Recognition of a bacterial MIP18 family-like protein by a nanobody

A site with exposed nonpolar side chains and a charged rim poses two chemical problems. A binder must cover the nonpolar part closely enough to displace water, and it must avoid burying polar groups without partners. Here the site belongs to a bacterial MIP18 family-like domain-containing protein, and the binder is a nanobody.

Target sequence: MDLKDKVIERLKTVIDAETGMDVISMRLIKDLMITNESKVSFKFRPSSSVCPLVFPLAFKIQKAVKEIEEVKELKMVVTDHQMSEELNNLLRAD

Starting nanobody: DVQLVESGGGSVQAGGSLRLSCAASGRLFESLLNAWFRQAPGKEREFVVAIVTRDRTPSYADSVKGRFTISVDNAKDTVYLQMNSLKPEDTAVYYCAAFLRDRERGDYYFYWGLGTQVTVSS

This is the structural model for those sequences.
Amino acid sequence: MDLKDKVIERLKTVIDAETGMDVISMRLIKDLMITNESKVSFKFRPSSSVCPLVFPLAFKIQKAVKEIEEVKELKMVVTDHQMSEELNNLLRAD
Amino acid sequence: DVQLVESGGGSVQAGGSLRLSCAASGRLFESLLNAWFRQAPGKEREFVVAIVTRDRTPSYADSVKGRFTISVDNAKDTVYLQMNSLKPEDTAVYYCAAFLRDRERGDYYFYWGLGTQVTVSS
């Protein structure tokens, strides 16, 4: 199983508490890319453009991907949310 | 643990004002975001307002813009919601919420308050 498949399978374990569905099934993960078999990038587009519950979900997503042993670097960008700039700043500082 | 407790709810006539408070107690964690939600009978809990604590620019639901104002007093670990020009459709249980960081462990938590009833009569 290559790294892209491992990332997808791991993200299927991340559940949005409001819907009971995983973030892959909800199609919240966009433009997933792997480089050098160790660098992961994607966009996270929340289902709501206004709800602050995007904050705990984004941190769950980040943690889930960073826990994969092969992942050396993660670039996740939250898009299409009124607080996306603020959330991206918090995620980068983590 | 952190406990959030709302106060200031009650009954008012349409056009009136109320000020809600949300006091945090217990273990002190860094507050990253503070928010208010509300839930009317038979409806799902809905977003009212949030503020990312460092940025101090709040984001309001369209239904409350211009009428509600959030403020944060970090010295007292207290968040306020000033509600003006109240309408019957604002009737709900109001919940404060906080997204917190445990600086020592690097863990993140989202806590809900217990709720306070707001009733707006015509």

All structures are computed, and the effect of each mutation is inferred from those models rather than measured. Numbering is sequential along each chain and follows no antibody scheme.

The target presents helical Pro52, Leu53, Phe55, Pro56 and Phe59, with Lys63, Glu86 and Asp94 nearby. Each candidate is built on and compared with the reference, the best design so far, which is initially the starting nanobody.

The first candidate combines Leu33→Ile in CDR1, Asp55→Glu in CDR2, and Phe99→Leu and Phe110→Leu in CDR3, and its predicted effect is strongly negative. In the reference, Leu33 touches the target's Pro52 and Phe55, Asp55 lies against Glu86, Phe99 covers Phe55, Pro56 and Phe59, and Phe110 meets Leu53 and Pro56. The candidate cannot be placed reliably on the target, so its contacts are unknown and no single mutation can be blamed.

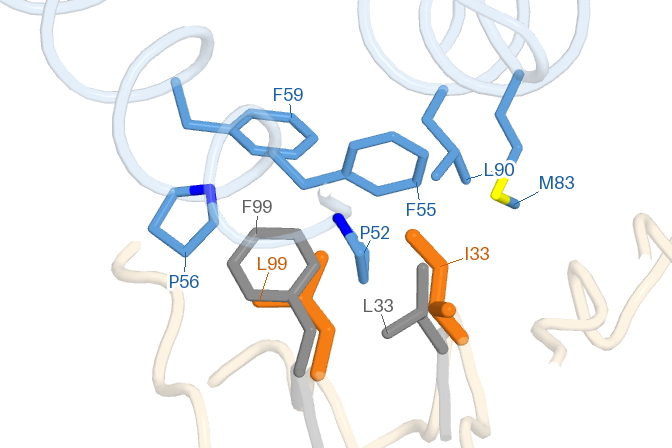
Phe99→Leu and Leu33→Ile near the target's Pro52, Phe55, Pro56 and Phe59, with old side chains gray, new ones orange and target residues blue. In every panel, a dashed line is a polar contact in that particular model; the description keeps to bonds found in a majority of the models.

Ala35→Ser, in CDR1, leaves computed binding about level. Both side chains only graze the target's Pro52, and the added hydroxyl finds no evident role.

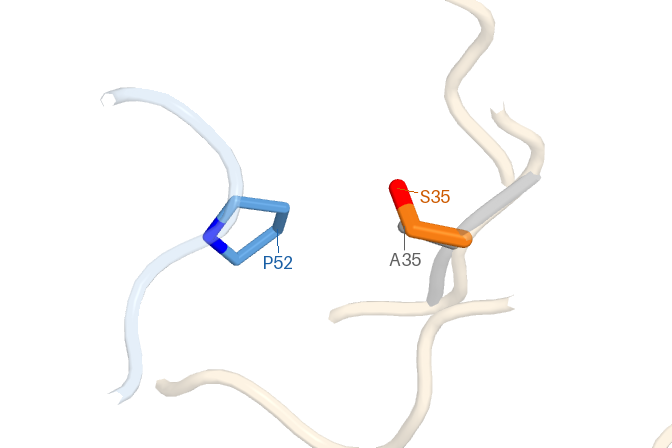
Ala35→Ser beside the target's Pro52.

Next door, Asn34→Ser is predicted to be tolerated, without gain. Neither residue makes lasting contact with the target, and the reference stands.

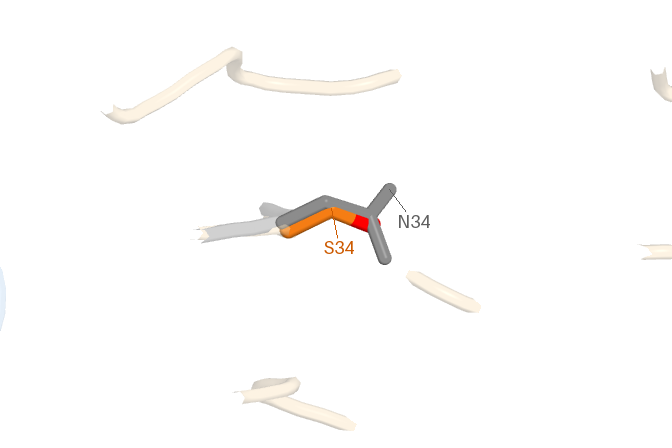
Asn34→Ser, with no target residue close enough to be drawn.

Leu33→Tyr is predicted to impair binding severely. The tyrosine keeps leucine's contacts with the target's Pro52 and Phe55 and adds a hydrogen bond to the Pro52 backbone. Elsewhere, the binder's Asp107 gains a salt bridge with Lys63, while its Asp55 leaves Glu86. The contacts do not explain the loss, though the long, rigid side chain may fit poorly in a space that suits leucine.

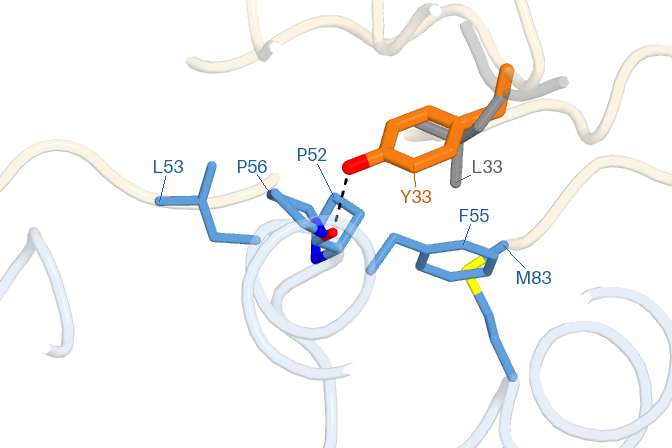
Leu33→Tyr among the target's Pro52, Leu53, Phe55, Pro56 and Met83.

With Val52→Thr, in CDR2, computed binding goes down. Threonine has nearly the shape of valine and rests against the same target residues, Phe55 and Glu86. It replaces a methyl with a hydroxyl, however, which probably costs more to strip of water beside an aromatic ring.

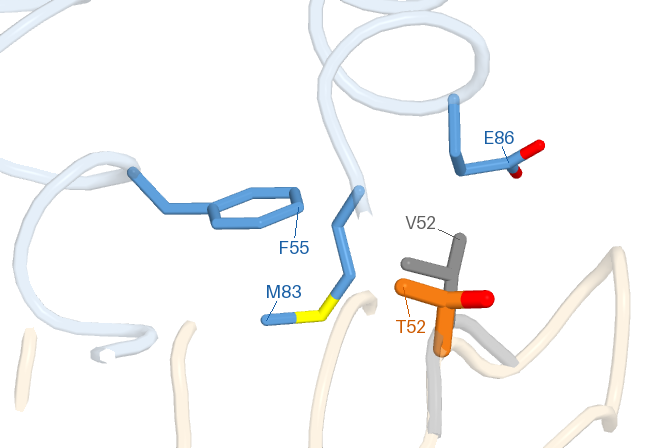
Val52→Thr with the target's Phe55, Met83 and Glu86.

Val52→Asn scores far below the reference. The amide gives up both of valine's contacts and merely brushes the target's Leu90. The whole nanobody shifts: its Leu33 moves from Pro52 to Leu90, its Leu32 loses Leu90, and its framework Phe37 trades Cys51 for Met83. Both substitutions suggest that this position needs a nonpolar side chain, and valine stays.

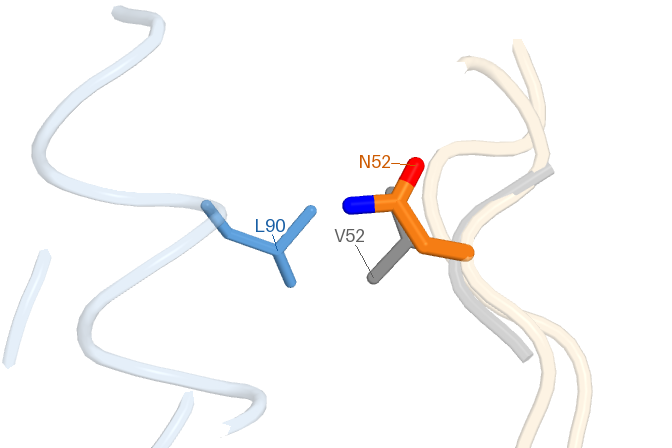
Val52→Asn near the target's Leu90, with the old binder laid onto the new pose.

Tyr108→His, in CDR3, is predicted to improve binding. Tyrosine lies against the target's Phe59 and Asp94 and hydrogen-bonds to the latter, whereas histidine keeps only the Phe59 contact. A smaller flat ring may settle more easily there, but the contacts alone do not account for the gain. This candidate becomes the reference.

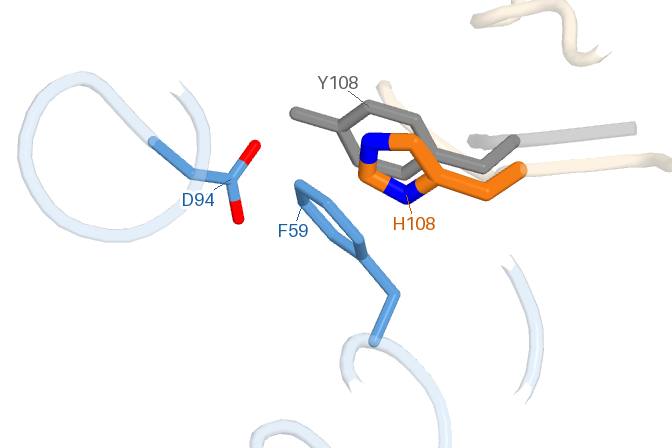
Tyr108→His beside the target's Phe59 and Asp94.

For His108→Gly, the predicted effect is negative. With the ring gone, the position hardly reaches the target's Pro56 and Phe59. The binder's Arg101 now leans on Phe59, and Arg105 forms a backbone hydrogen bond with Lys63, which also brings two positive charges together. These contacts apparently cannot replace the ring, so histidine is retained.

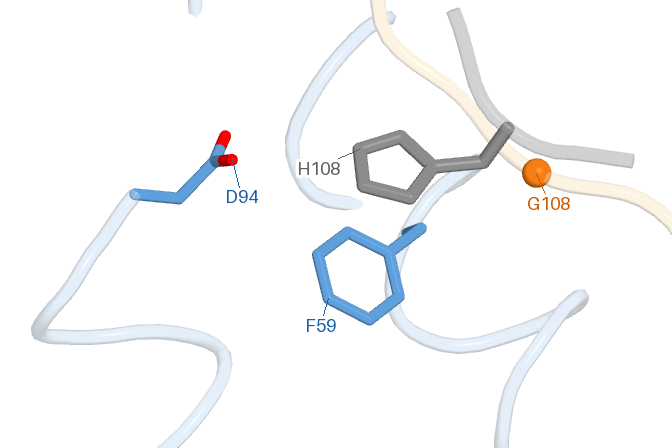
His108→Gly with the target's Phe59 and Asp94.

Leu33→Ile, now tested alone, is predicted to be highly damaging. Isoleucine holds the target's Phe55 but loses Pro52. The binder's Phe110 picks up that proline, while its Phe47 loses Val50 and its Val52 loses Phe55. Since leucine and isoleucine are isomers, the likely cause is shape: branching next to the backbone seems to unsettle the surrounding packing. Together with the tyrosine result, this points to a closely fitted position.

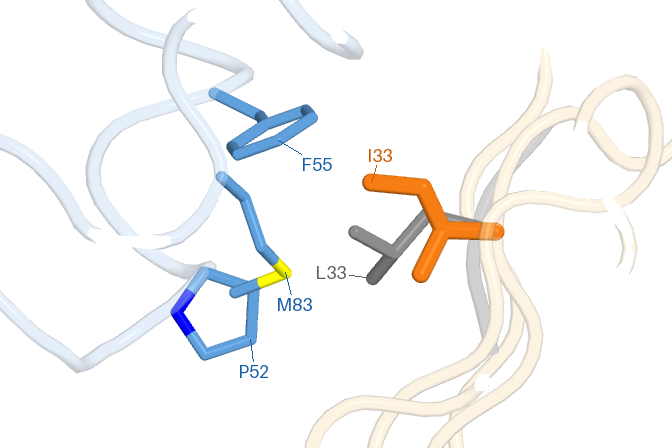
Leu33→Ile among the target's Pro52, Phe55 and Met83.

Ser31→Ile, also in CDR1, scores level with the reference. Neither side chain engages the target consistently, so the added nonpolar surface has nothing there to cover.

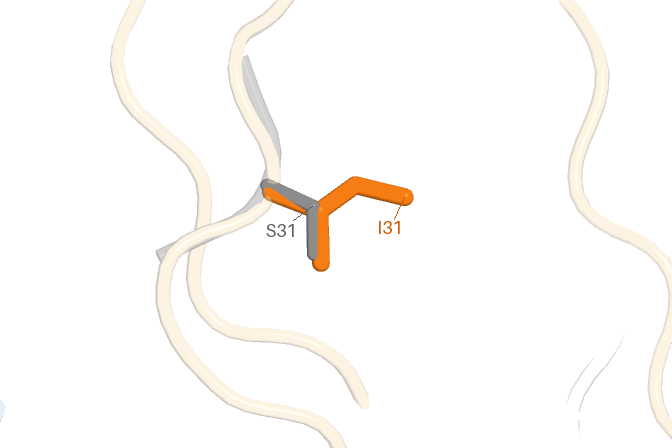
Ser31→Ile, with no target residue within drawing range.

With His108→Ile, computed binding goes down sharply. Histidine rests on the target's Phe59, but the isoleucine candidate yields no dependable complex to inspect. The four residues tried here suggest that a flat ring, preferably a compact one, serves better than a branched aliphatic group or no side chain.

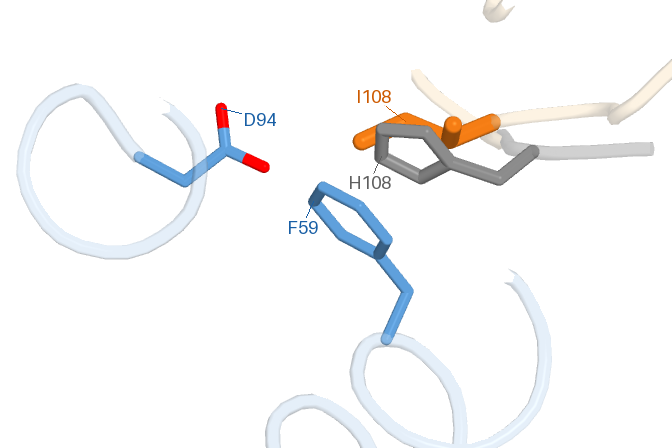
His108→Ile near the target's Phe59 and Asp94.

The predicted effect of Ser59→Asn, in CDR2, is neutral. Both small polar residues lie against Gln82 and Met83 in a target loop, and serine remains.

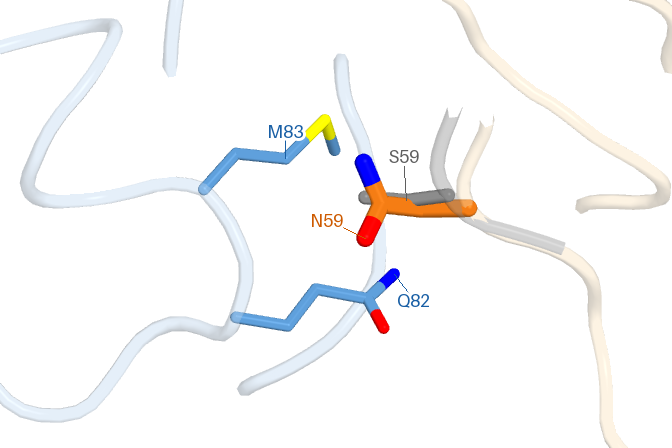
Ser59→Asn against the target's Gln82 and Met83.

A candidate combining Leu28→Gly in CDR1, Asp55→Ser in CDR2, and Arg101→Lys and Arg105→Thr in CDR3 scores above the reference. Binder positions 28 and 105 have no persistent target contact before or after, and Lys101 preserves the arginine's salt bridge with the target's Asp94. Asp55 places its carboxylate close to that of the target's Glu86, whereas the uncharged serine only skims that residue. Relief of repulsion is a plausible reason for the gain, but no candidate isolates it. All four mutations pass into the new reference.

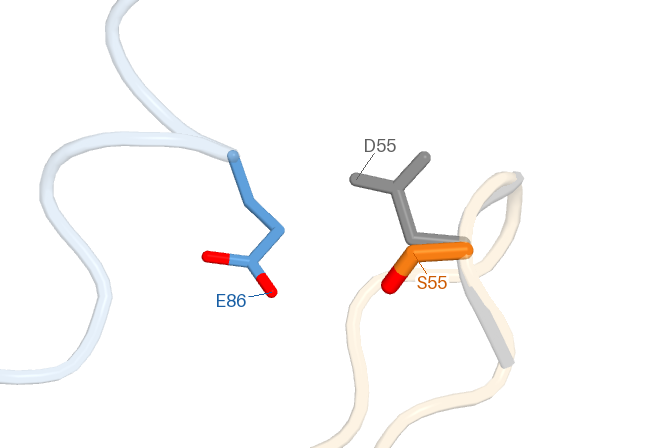
Asp55→Ser beside the target's Glu86.

Ser55→Thr leaves computed binding essentially unchanged. Threonine is also uncharged and in marginal contact with the target's Glu86. The binder's Thr57 now touches Glu86 and its Ser59 hydrogen-bonds to Gln82, but these additions bring no net advantage, and the mutation is not kept.

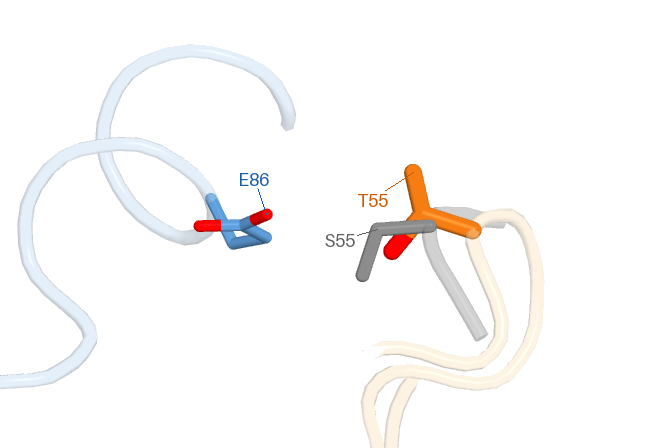
Ser55→Thr beside the target's Glu86.

Arg56→Gly, in CDR2, is predicted to neither improve nor impair binding. Neither residue has a stable contact with the target, which probably explains why a large charged side chain can be removed so quietly. The reference keeps arginine.

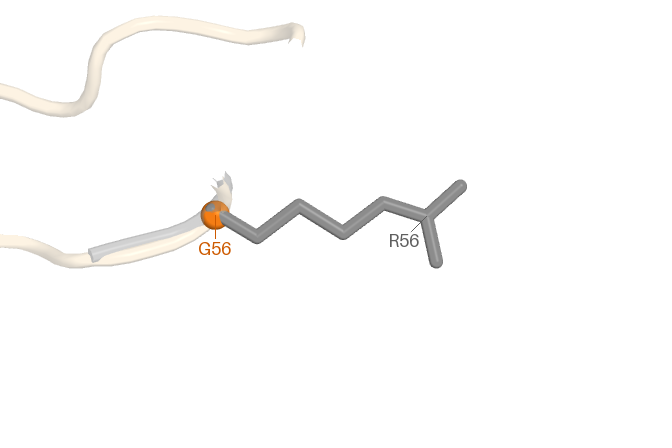
Arg56→Gly, with no target residue near enough to appear.

Ser59→Arg scores about the same as the reference. Arginine retains the contacts with the target's Gln82 and Met83, and adds a hydrogen bond to the Gln82 backbone and a salt bridge with Glu86. These may only repay the cost of desolvating and ordering a flexible side chain. Serine, asparagine and arginine thus fare alike, and serine stays.

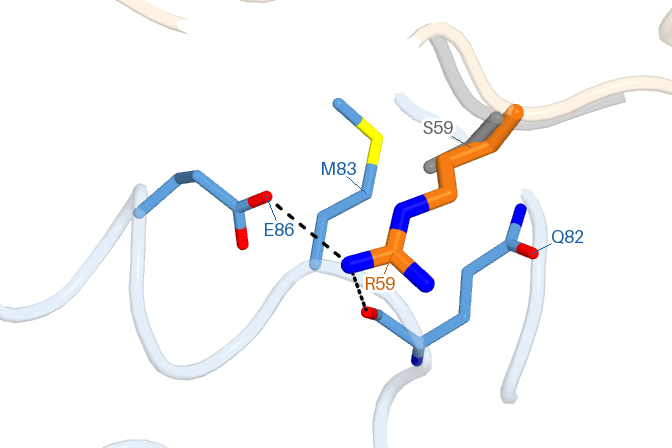
Ser59→Arg with the target's Gln82, Met83 and Glu86.

The best design overall carries Leu28→Gly, Asp55→Ser, Arg101→Lys, Arg105→Thr and Tyr108→His. It is predicted to bind better than the starting nanobody, and its interface is modelled with confidence.

Final nanobody: DVQLVESGGGSVQAGGSLRLSCAASGRGFESLLNAWFRQAPGKEREFVVAIVTRSRTPSYADSVKGRFTISVDNAKDTVYLQMNSLKPEDTAVYYCAAFLKDRETGDHYFYWGLGTQVTVSS

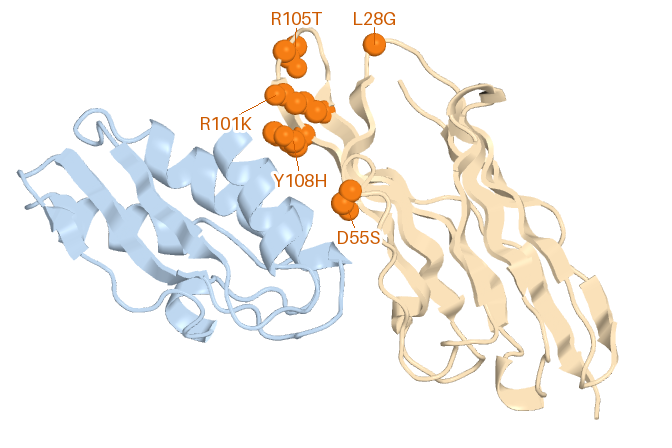
The whole final complex, with the target pale blue, the binder pale orange and side chains that differ from the start shown as orange spheres.

For this target, the predictions favor a closely fitted nonpolar core. The binder needs leucine at 33 against the target's Pro52 and Phe55, a small nonpolar residue such as valine at 52 against Phe55 and Glu86, and a ring at 108 against Phe59, with histidine the best of those tried. The binder's Phe37, Phe47, Phe99, Phe110 and Trp112 complete the cover from Val50 to Phe59, while Leu32 meets Leu90 and Ala50 meets Pro52 and Met83, although none is tested alone.

At the rim, the model pairs the binder's Arg45, Lys101 and Asp107 with the target's Glu18, Asp94 and Lys63, respectively. Uncharged serine or threonine appears suitable at binder position 55 near Glu86, and positions 31, 34, 35, 56 and 59 accept the changes tried. The predictions argue against bulkier or differently branched residues at 33, polar groups at 52 and loss of the ring at 108. They also give no reason to accept a poorer core fit in return for an extra hydrogen bond or salt bridge.